Engineer: The target is an FDX-ACB domain-containing protein. Which part of it does our 69-residue minibinder face?

Target: MPEVLSPAQLTRDLAVRDLTDPRAGAHAVQLVVGEAVDALAARWPVAVRWWPGDRIVTIADNYDNLGYDPADVTRDARYTRYVDQDHVLRSHSTAMVPAALRALAACPADDVLLVCPGIVYRRDSIDRLHSGTPHQLDLWRITRGPTGRADLEDMVAALVPHAKWRLEPRRHPYTVDGAQLDVEHDGRWVEVAECGLAHPAVLARAGLGSEWSGLALGMGLDRMLMLRKGIPDIRLLRSAEPAVAAQMTDLAPYRPVSALPPVRRDLSIAADAGDRAEDLGDRVRDALGDEADVVESVEIRQETPCADLPPAALARLGARRDQRNLLVRLVLRPLGATLSDHEANVLRDRVYAALHRGSGHQWASSPEAPDRQRGETP

Starting binder: MVSFKGYSKEEKKEIKKILFEIWQELYKILVKANRKLLESGGNPVYPFLIKIVRKELDIVEKMIEELEK

Computed backbone of the complex, before any changes:
Amino acid sequence: MPEVLSPAQLTRDLAVRDLTDPRAGAHAVQLVVGEAVDALAARWPVAVRWWPGDRIVTIADNYDNLGYDPADVTRDARYTRYVDQDHVLRSHSTAMVPAALRALAACPADDVLLVCPGIVYRRDSIDRLHSGTPHQLDLWRITRGPTGRADLEDMVAALVPHAKWRLEPRRHPYTVDGAQLDVEHDGRWVEVAECGLAHPAVLARAGLGSEWSGLALGMGLDRMLMLRKGIPDIRLLRSAEPAVAAQMTDLAPYRPVSALPPVRRDLSIAADAGDRAEDLGDRVRDALGDEADVVESVEIRQETPCADLPPAALARLGARRDQRNLLVRLVLRPLGATLSDHEANVLRDRVYAALHRGSGHQWASSPEAPDRQRGETP
Amino acid sequence: MVSFKGYSKEEKKEIKKILFEIWQELYKILVKANRKLLESGGNPVYPFLIKIVRKELDIVEKMIEELEK
Repeated sequence: MPEVLSPAQLTRDLAVRDLTDPRAGAHAVQLVVGEAVDALAARWPVAVRWWPGDRIVTIADNYDNLGYDPADVTRDARYTRYVDQDHVLRSHSTAMVPAALRALAACPADDVLLVCPGIVYRRDSIDRLHSGTPHQLDLWRITRGPTGRADLEDMVAALVPHAKWRLEPRRHPYTVDGAQLDVEHDGRWVEVAECGLAHPAVLARAGLGSEWSGLALGMGLDRMLMLRKGIPDIRLLRSAEPAVAAQMTDLAPYRPVSALPPVRRDLSIAADAGDRAEDLGDRVRDALGDEADVVESVEIRQETPCADLPPAALARLGARRDQRNLLVRLVLRPLGATLSDHEANVLRDRVYAALHRGSGHQWASSPEAPDRQRGETP
Repeated sequence: MVSFKGYSKEEKKEIKKILFEIWQELYKILVKANRKLLESGGNPVYPFLIKIVRKELDIVEKMIEELEK
């Protein structure tokens, strides 16, 4: 049994607003979804079927019915938020597709566009472009009859009609001829979607026989909105600041408002060999709970094998020689109020406790800055 | 709240199909109303329309939940 969320963790995760959900209030993300659906419905005589689904899904629909191997690393609790032995918080919007396909099998139509928008839950690093609770959209066209690569390219052209785009080969267990969709933005290629032909096995598992085929595309809605409006930080999509929130009601270019200066804290920690930035981001989010919103980024600045440390430094960390010493920069930027040095130090100390994997803790009982962080500079 | 105790499997299946069709139309109306609210710059008629559709969606979803018991 993988490690499951505590009841408190689950309650917090379920309380996060789904910006795609029109019952939770209007948001510009919904305009992005609407444009995508309109573009495809104008191109094809599809019956549009919405399937926003439930946030809690079966492991079968999140993985097995999509063709993931039981041993796939994404199924590890480091990447997947388990609710119980049979259920997870959906880790991608494609998790809603197997149920939507079963509904199509039970109530068929010859040419359908399945629309699966929603908040998803994943373990991710903390920076201006990544969130543990982003929003995704799966768009699957399912037809009684053949579909091919040309139809996929027609789909992409309809979805990004004003952008230079390319398809780079990419494997997914739920597609055939899978690809990553990149668009050109400011002279760079930016990944916006994963797509391909719907895998026949996925359709068959849902009860759709070999006469059915289709196209699969999944896109990151936060990224799409950020590119569309020029939003520089993913946290702005959820900001309660009135001047920011008012801008999340249309697709007009985002205009930056005055921001409070950030507070920076450097931490010297012992980390296990397998710990990655995504693992650190997850631990910070878990440790800070509701207060995690003030964290702009968690960045690994420097890494030193603990075996290379002076004995005194190793002893102060309480680290094993097979561990790594990470210099981590915590950037705190409040959304609507100033953050005092004391408040920042409290948050820093909680982050330290969550991240440090050594037995030496010099910060826990002292009102002063920890000696172990002496000499660290940006 | 309507009870479906005593209905056959076939009757429940047919009722579920109808509820799903109703759900789809209500959801599309909700999506459209939210879009119109945003495009109009906050015309107050749309919050009232959205409230009505949300209530209807809640009823349909409760009926589906009851049907699945």

Analyst: It faces a patch of helix, strand and loop that includes the target's P22, R23, A26, D38 and W50. The structures are computed, and so is every verdict on binding; nothing is measured.

Engineer: What does V31R+L37Y+R54D do to the starting binder?

Analyst: Predicted binding is stronger, and this becomes the parent sequence. In the binder's first helix, R31 keeps valine's contact with target W50 and adds a hydrogen bond to the target's Q30 backbone, while Y37 reaches target A26. In the second helix, D54 replaces a positive charge beside target R23 with a salt bridge. Each could help, but their effects cannot be separated.

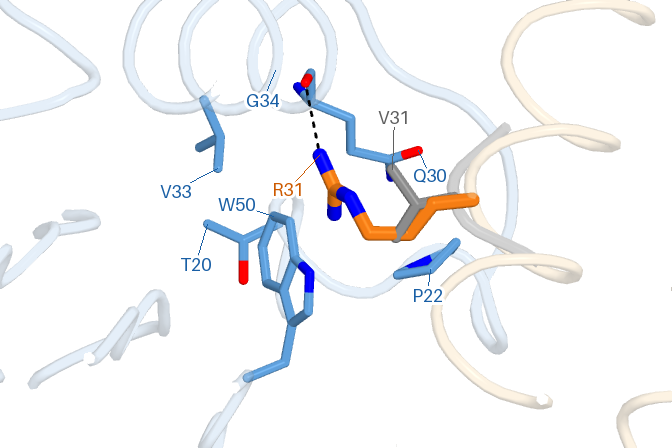
V31R is shown with the old side chain gray, the new one orange, and target residues including Q30 and W50 blue. Dashes in these pictures mark polar contacts in a single prediction; the text counts only contacts that most of the models share.

Engineer: And L30V, in the first helix?

Analyst: Predicted binding hardly changes, so the parent stays. Leucine touches target P22 and R23, whereas the shorter valine reaches only P22, a loss that appears tolerable.

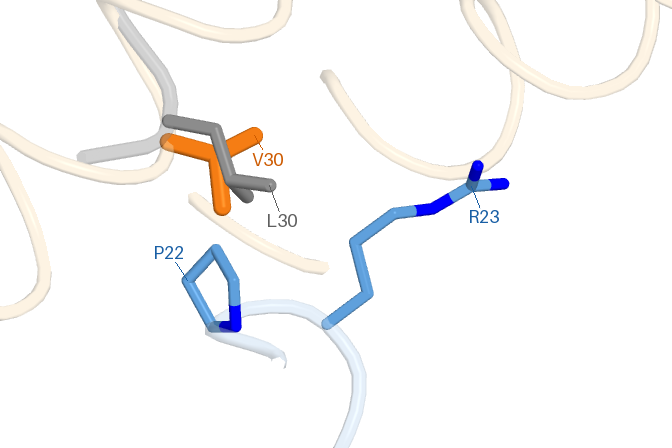
L30V is shown with target P22 and R23.

Engineer: How does K28T fare, on the same helix?

Analyst: It gives stronger predicted binding and joins the parent sequence. Lysine hydrogen-bonds to the target's V48 backbone and lies against target W50, which threonine only grazes. Binder R31 also loses its bond to target Q30, so the contacts do not explain the gain.

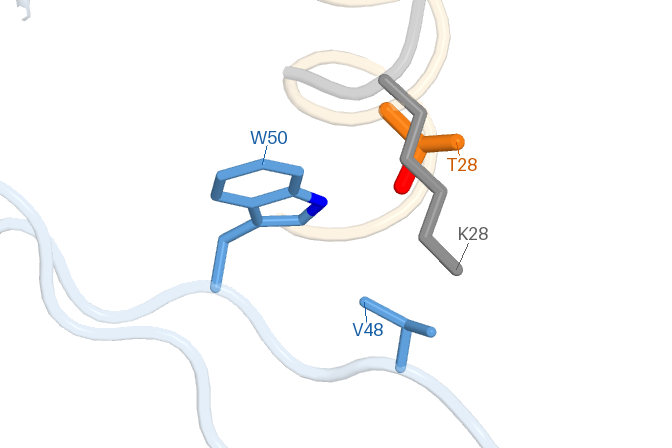
K28T is shown with target V48 and W50.

Engineer: What about Q24N+R31Q+D54N?

Analyst: This variant is predicted to bind more weakly. Binder N24 keeps glutamine's contacts and adds a hydrogen bond to the target's V48 backbone. However, the parent's R31 now bonds to the target's T20 backbone and touches target P22, and Q31 does neither. Neutral N54 also forfeits the salt bridge to target R23. Those losses may outweigh the new bond.

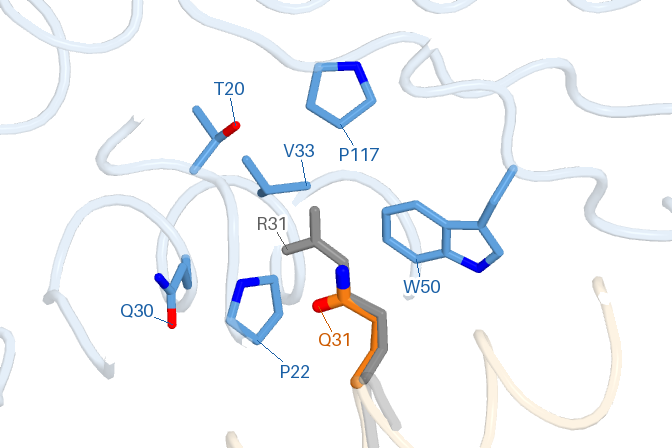
R31Q is shown with target residues including T20, P22 and W50.

Engineer: Suppose we make N34W in the first helix.

Analyst: Predicted binding weakens. Asparagine touches target P22 and hydrogen-bonds to target Q30. Tryptophan trades that bond for one to the P22 backbone and spreads over the target's G25 and A26, while binder Y37 loses A26. The large ring may be displacing useful contacts.

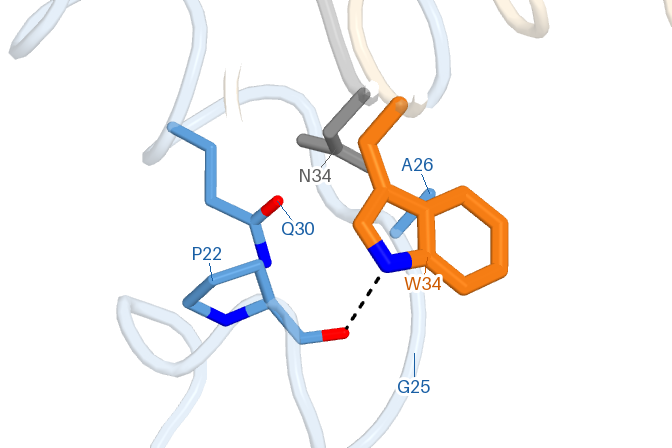
N34W is shown with target P22, G25, A26 and Q30.

Engineer: What happens with Y27V+L30F+L38S?

Analyst: The prediction is for much weaker binding. Binder F30 retains leucine's partners, but V27 holds only target W50, losing target P52. Binder L38 nestles among the target's A26, H27, L31 and T249, of which serine reaches only L31. Lost nonpolar packing is a plausible cause, though no one substitution is isolated.

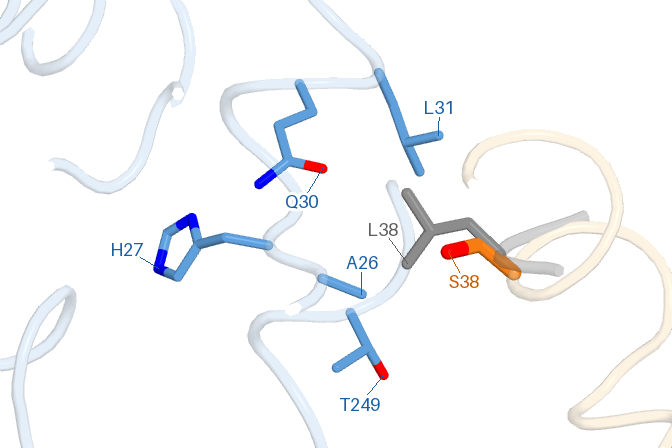
L38S is shown with target residues including A26, H27, L31 and T249.

Engineer: And E21D, earlier in that helix?

Analyst: Binding is predicted to stay about the same, and the parent is kept. Either acid merely brushes target C107, so shortening it presumably costs little.

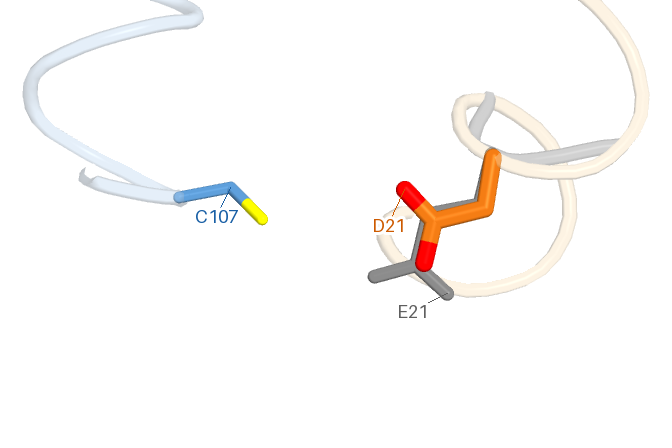
E21D is shown with target C107.

Engineer: How about R31Q+R35N+L38I?

Analyst: Predicted binding becomes far weaker. Binder Q31 again loses target T20 and P22. Binder R35 rests on target G34, bonds to its backbone and forms a salt bridge with target D38; short, neutral asparagine does none of this. Binder I38, branched nearer its backbone than leucine, misses target H27 and T249. The damage could come from any of the three.

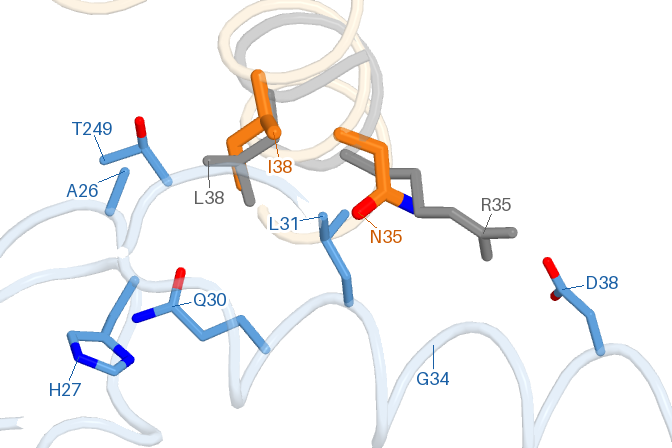
L38I and R35N are shown with target residues including H27, G34, D38 and T249.

Engineer: What comes of W23S+R35K+Y37W?

Analyst: Weaker binding is predicted. Binder W23 lies against target W50 and P52, where little serine finds no steady contact. Binder K35 preserves the salt bridge to target D38 but loses target G34, while W37 keeps target A26 and adds G25. Removing the ring at 23 may matter, but the substitutions are confounded.

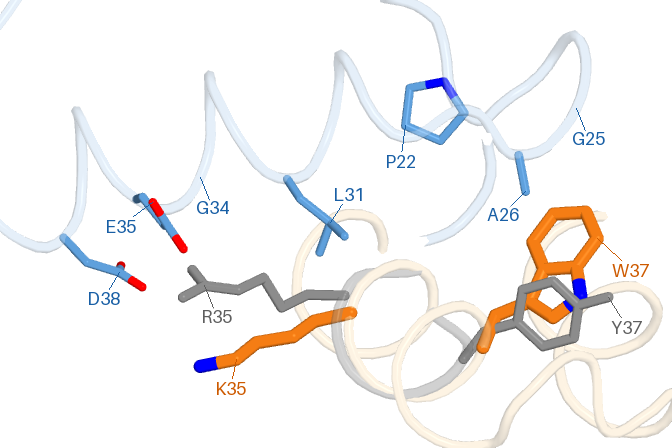
R35K and Y37W are shown with target residues including G25, A26, G34 and D38.

Engineer: In the second helix, what does L57E do?

Analyst: It weakens predicted binding. Like leucine, glutamate lies against target R23, and it even adds a salt bridge, although binder L30 loses touch with that arginine. With binder D54, D58 and E61 already paired to R23, another acid may be worth less than leucine's nonpolar fit.

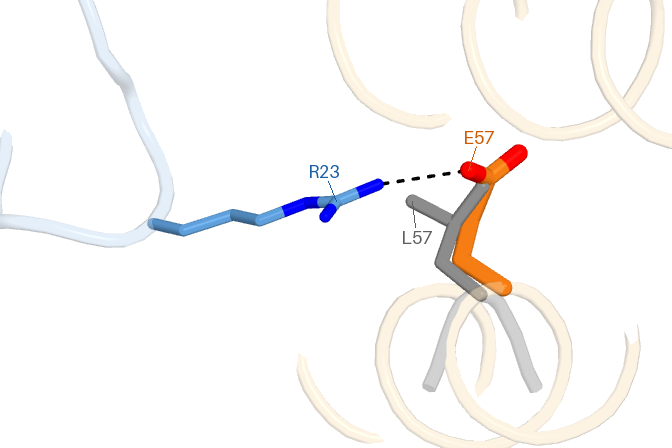
L57E is shown with target R23.

Engineer: And its neighbor, with D58S?

Analyst: Predicted binding is essentially level, so the parent stands. The salt bridge to target R23 becomes a hydrogen bond, perhaps enough while the other acids remain.

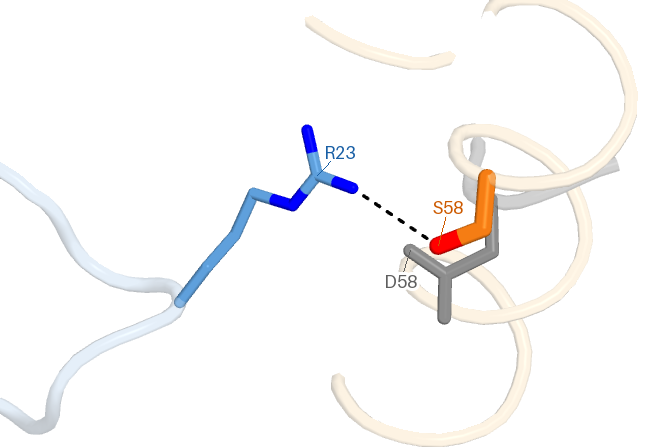
D58S is shown with target R23.

Engineer: What is the outcome for R35P?

Analyst: Binding comes out weaker in the prediction. Proline touches target L31 but gives up arginine's hold on target G34 and D38. That loss probably contributes, and proline can also distort a helix because it lacks a backbone amide hydrogen.

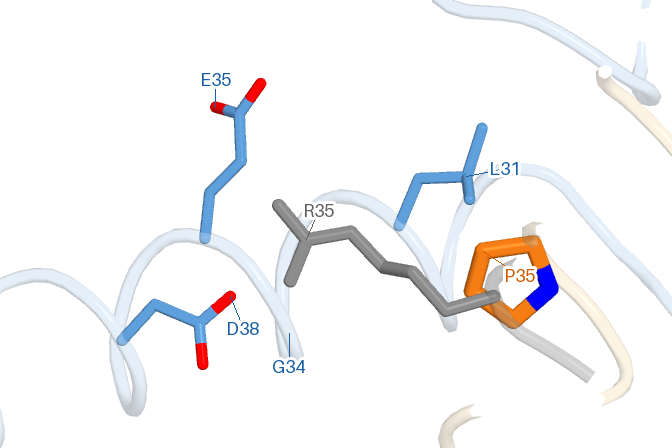
R35P is shown with target L31, G34, E35 and D38.

Engineer: How does L57F compare with the parent?

Analyst: Its predicted binding is much weaker. Phenylalanine still meets target R23, but across in the first helix, binder R31 shifts its bond from target T20 to Q30, and binder R35 loses target G34. The bulkier ring may disturb how the helices sit. Taken with L57E, this suggests that both size and nonpolar character matter here.

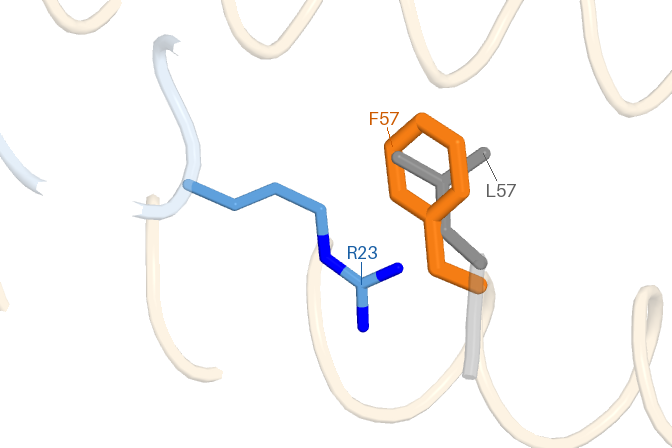
L57F is shown with target R23.

Engineer: And K17S+Y37K+E61R?

Analyst: Far weaker binding is expected. Binder position 17 only skims the target with either side chain. Binder K37 nearly loses tyrosine's contact with target A26, and R61 has no steady contact where glutamate paired with target R23. Charge repulsion is plausible, but this variant cannot single it out.

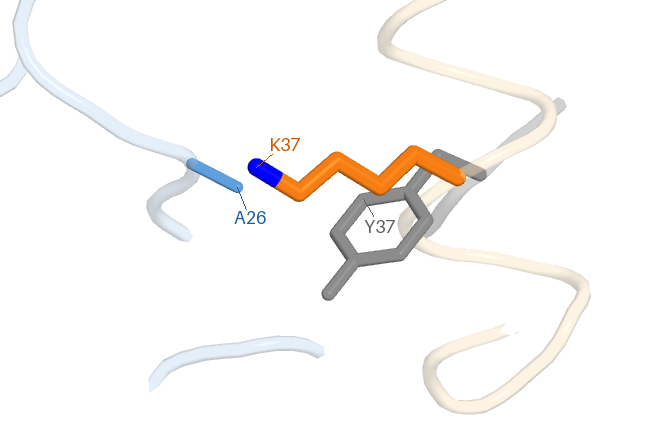
Y37K is shown with target A26.

Engineer: Which design is best overall?

Analyst: It is the parent carrying K28T+V31R+L37Y+R54D. It has a confidently modelled interface and much stronger predicted binding than the start.

Best design: MVSFKGYSKEEKKEIKKILFEIWQELYTILRKANRKYLESGGNPVYPFLIKIVDKELDIVEKMIEELEK

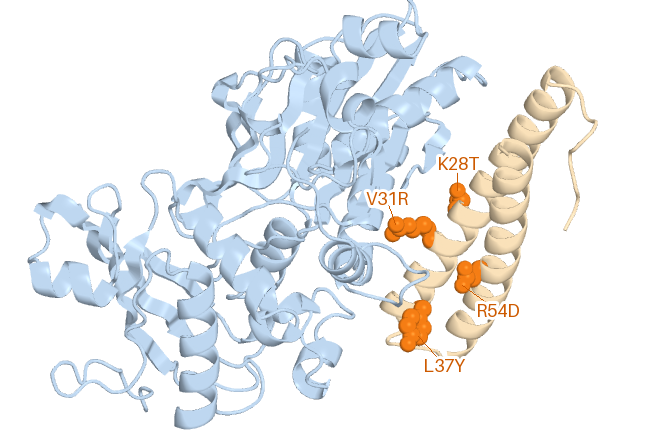
The final complex shows the target in pale blue, the binder in pale orange, and side chains that differ from the start as orange spheres.

Engineer: So what does this target want from a binder?

Analyst: Along the binder's first helix, the predictions favor aromatic W23 and Y27 against target W50 and P52, Y37 on target A26, and L38 beside target L31 and T249. They also favor long, positive R31 reaching the target backbone and R35 pairing with target D38. Apart from R35, these preferences rest on combined substitutions. Single substitutions support asparagine over tryptophan at 34 and threonine over lysine at 28.

On the binder's second helix, they favor surrounding target R23 with acids at 54 and 61, again inferred from combinations, and with leucine at 57. Binder positions 21, 30 and 58 tolerate the modest changes tried. The predictions argue against proline at 35, an acid or aromatic ring at 57, and probably positive charge near target R23. An added contact does not by itself ensure stronger predicted binding.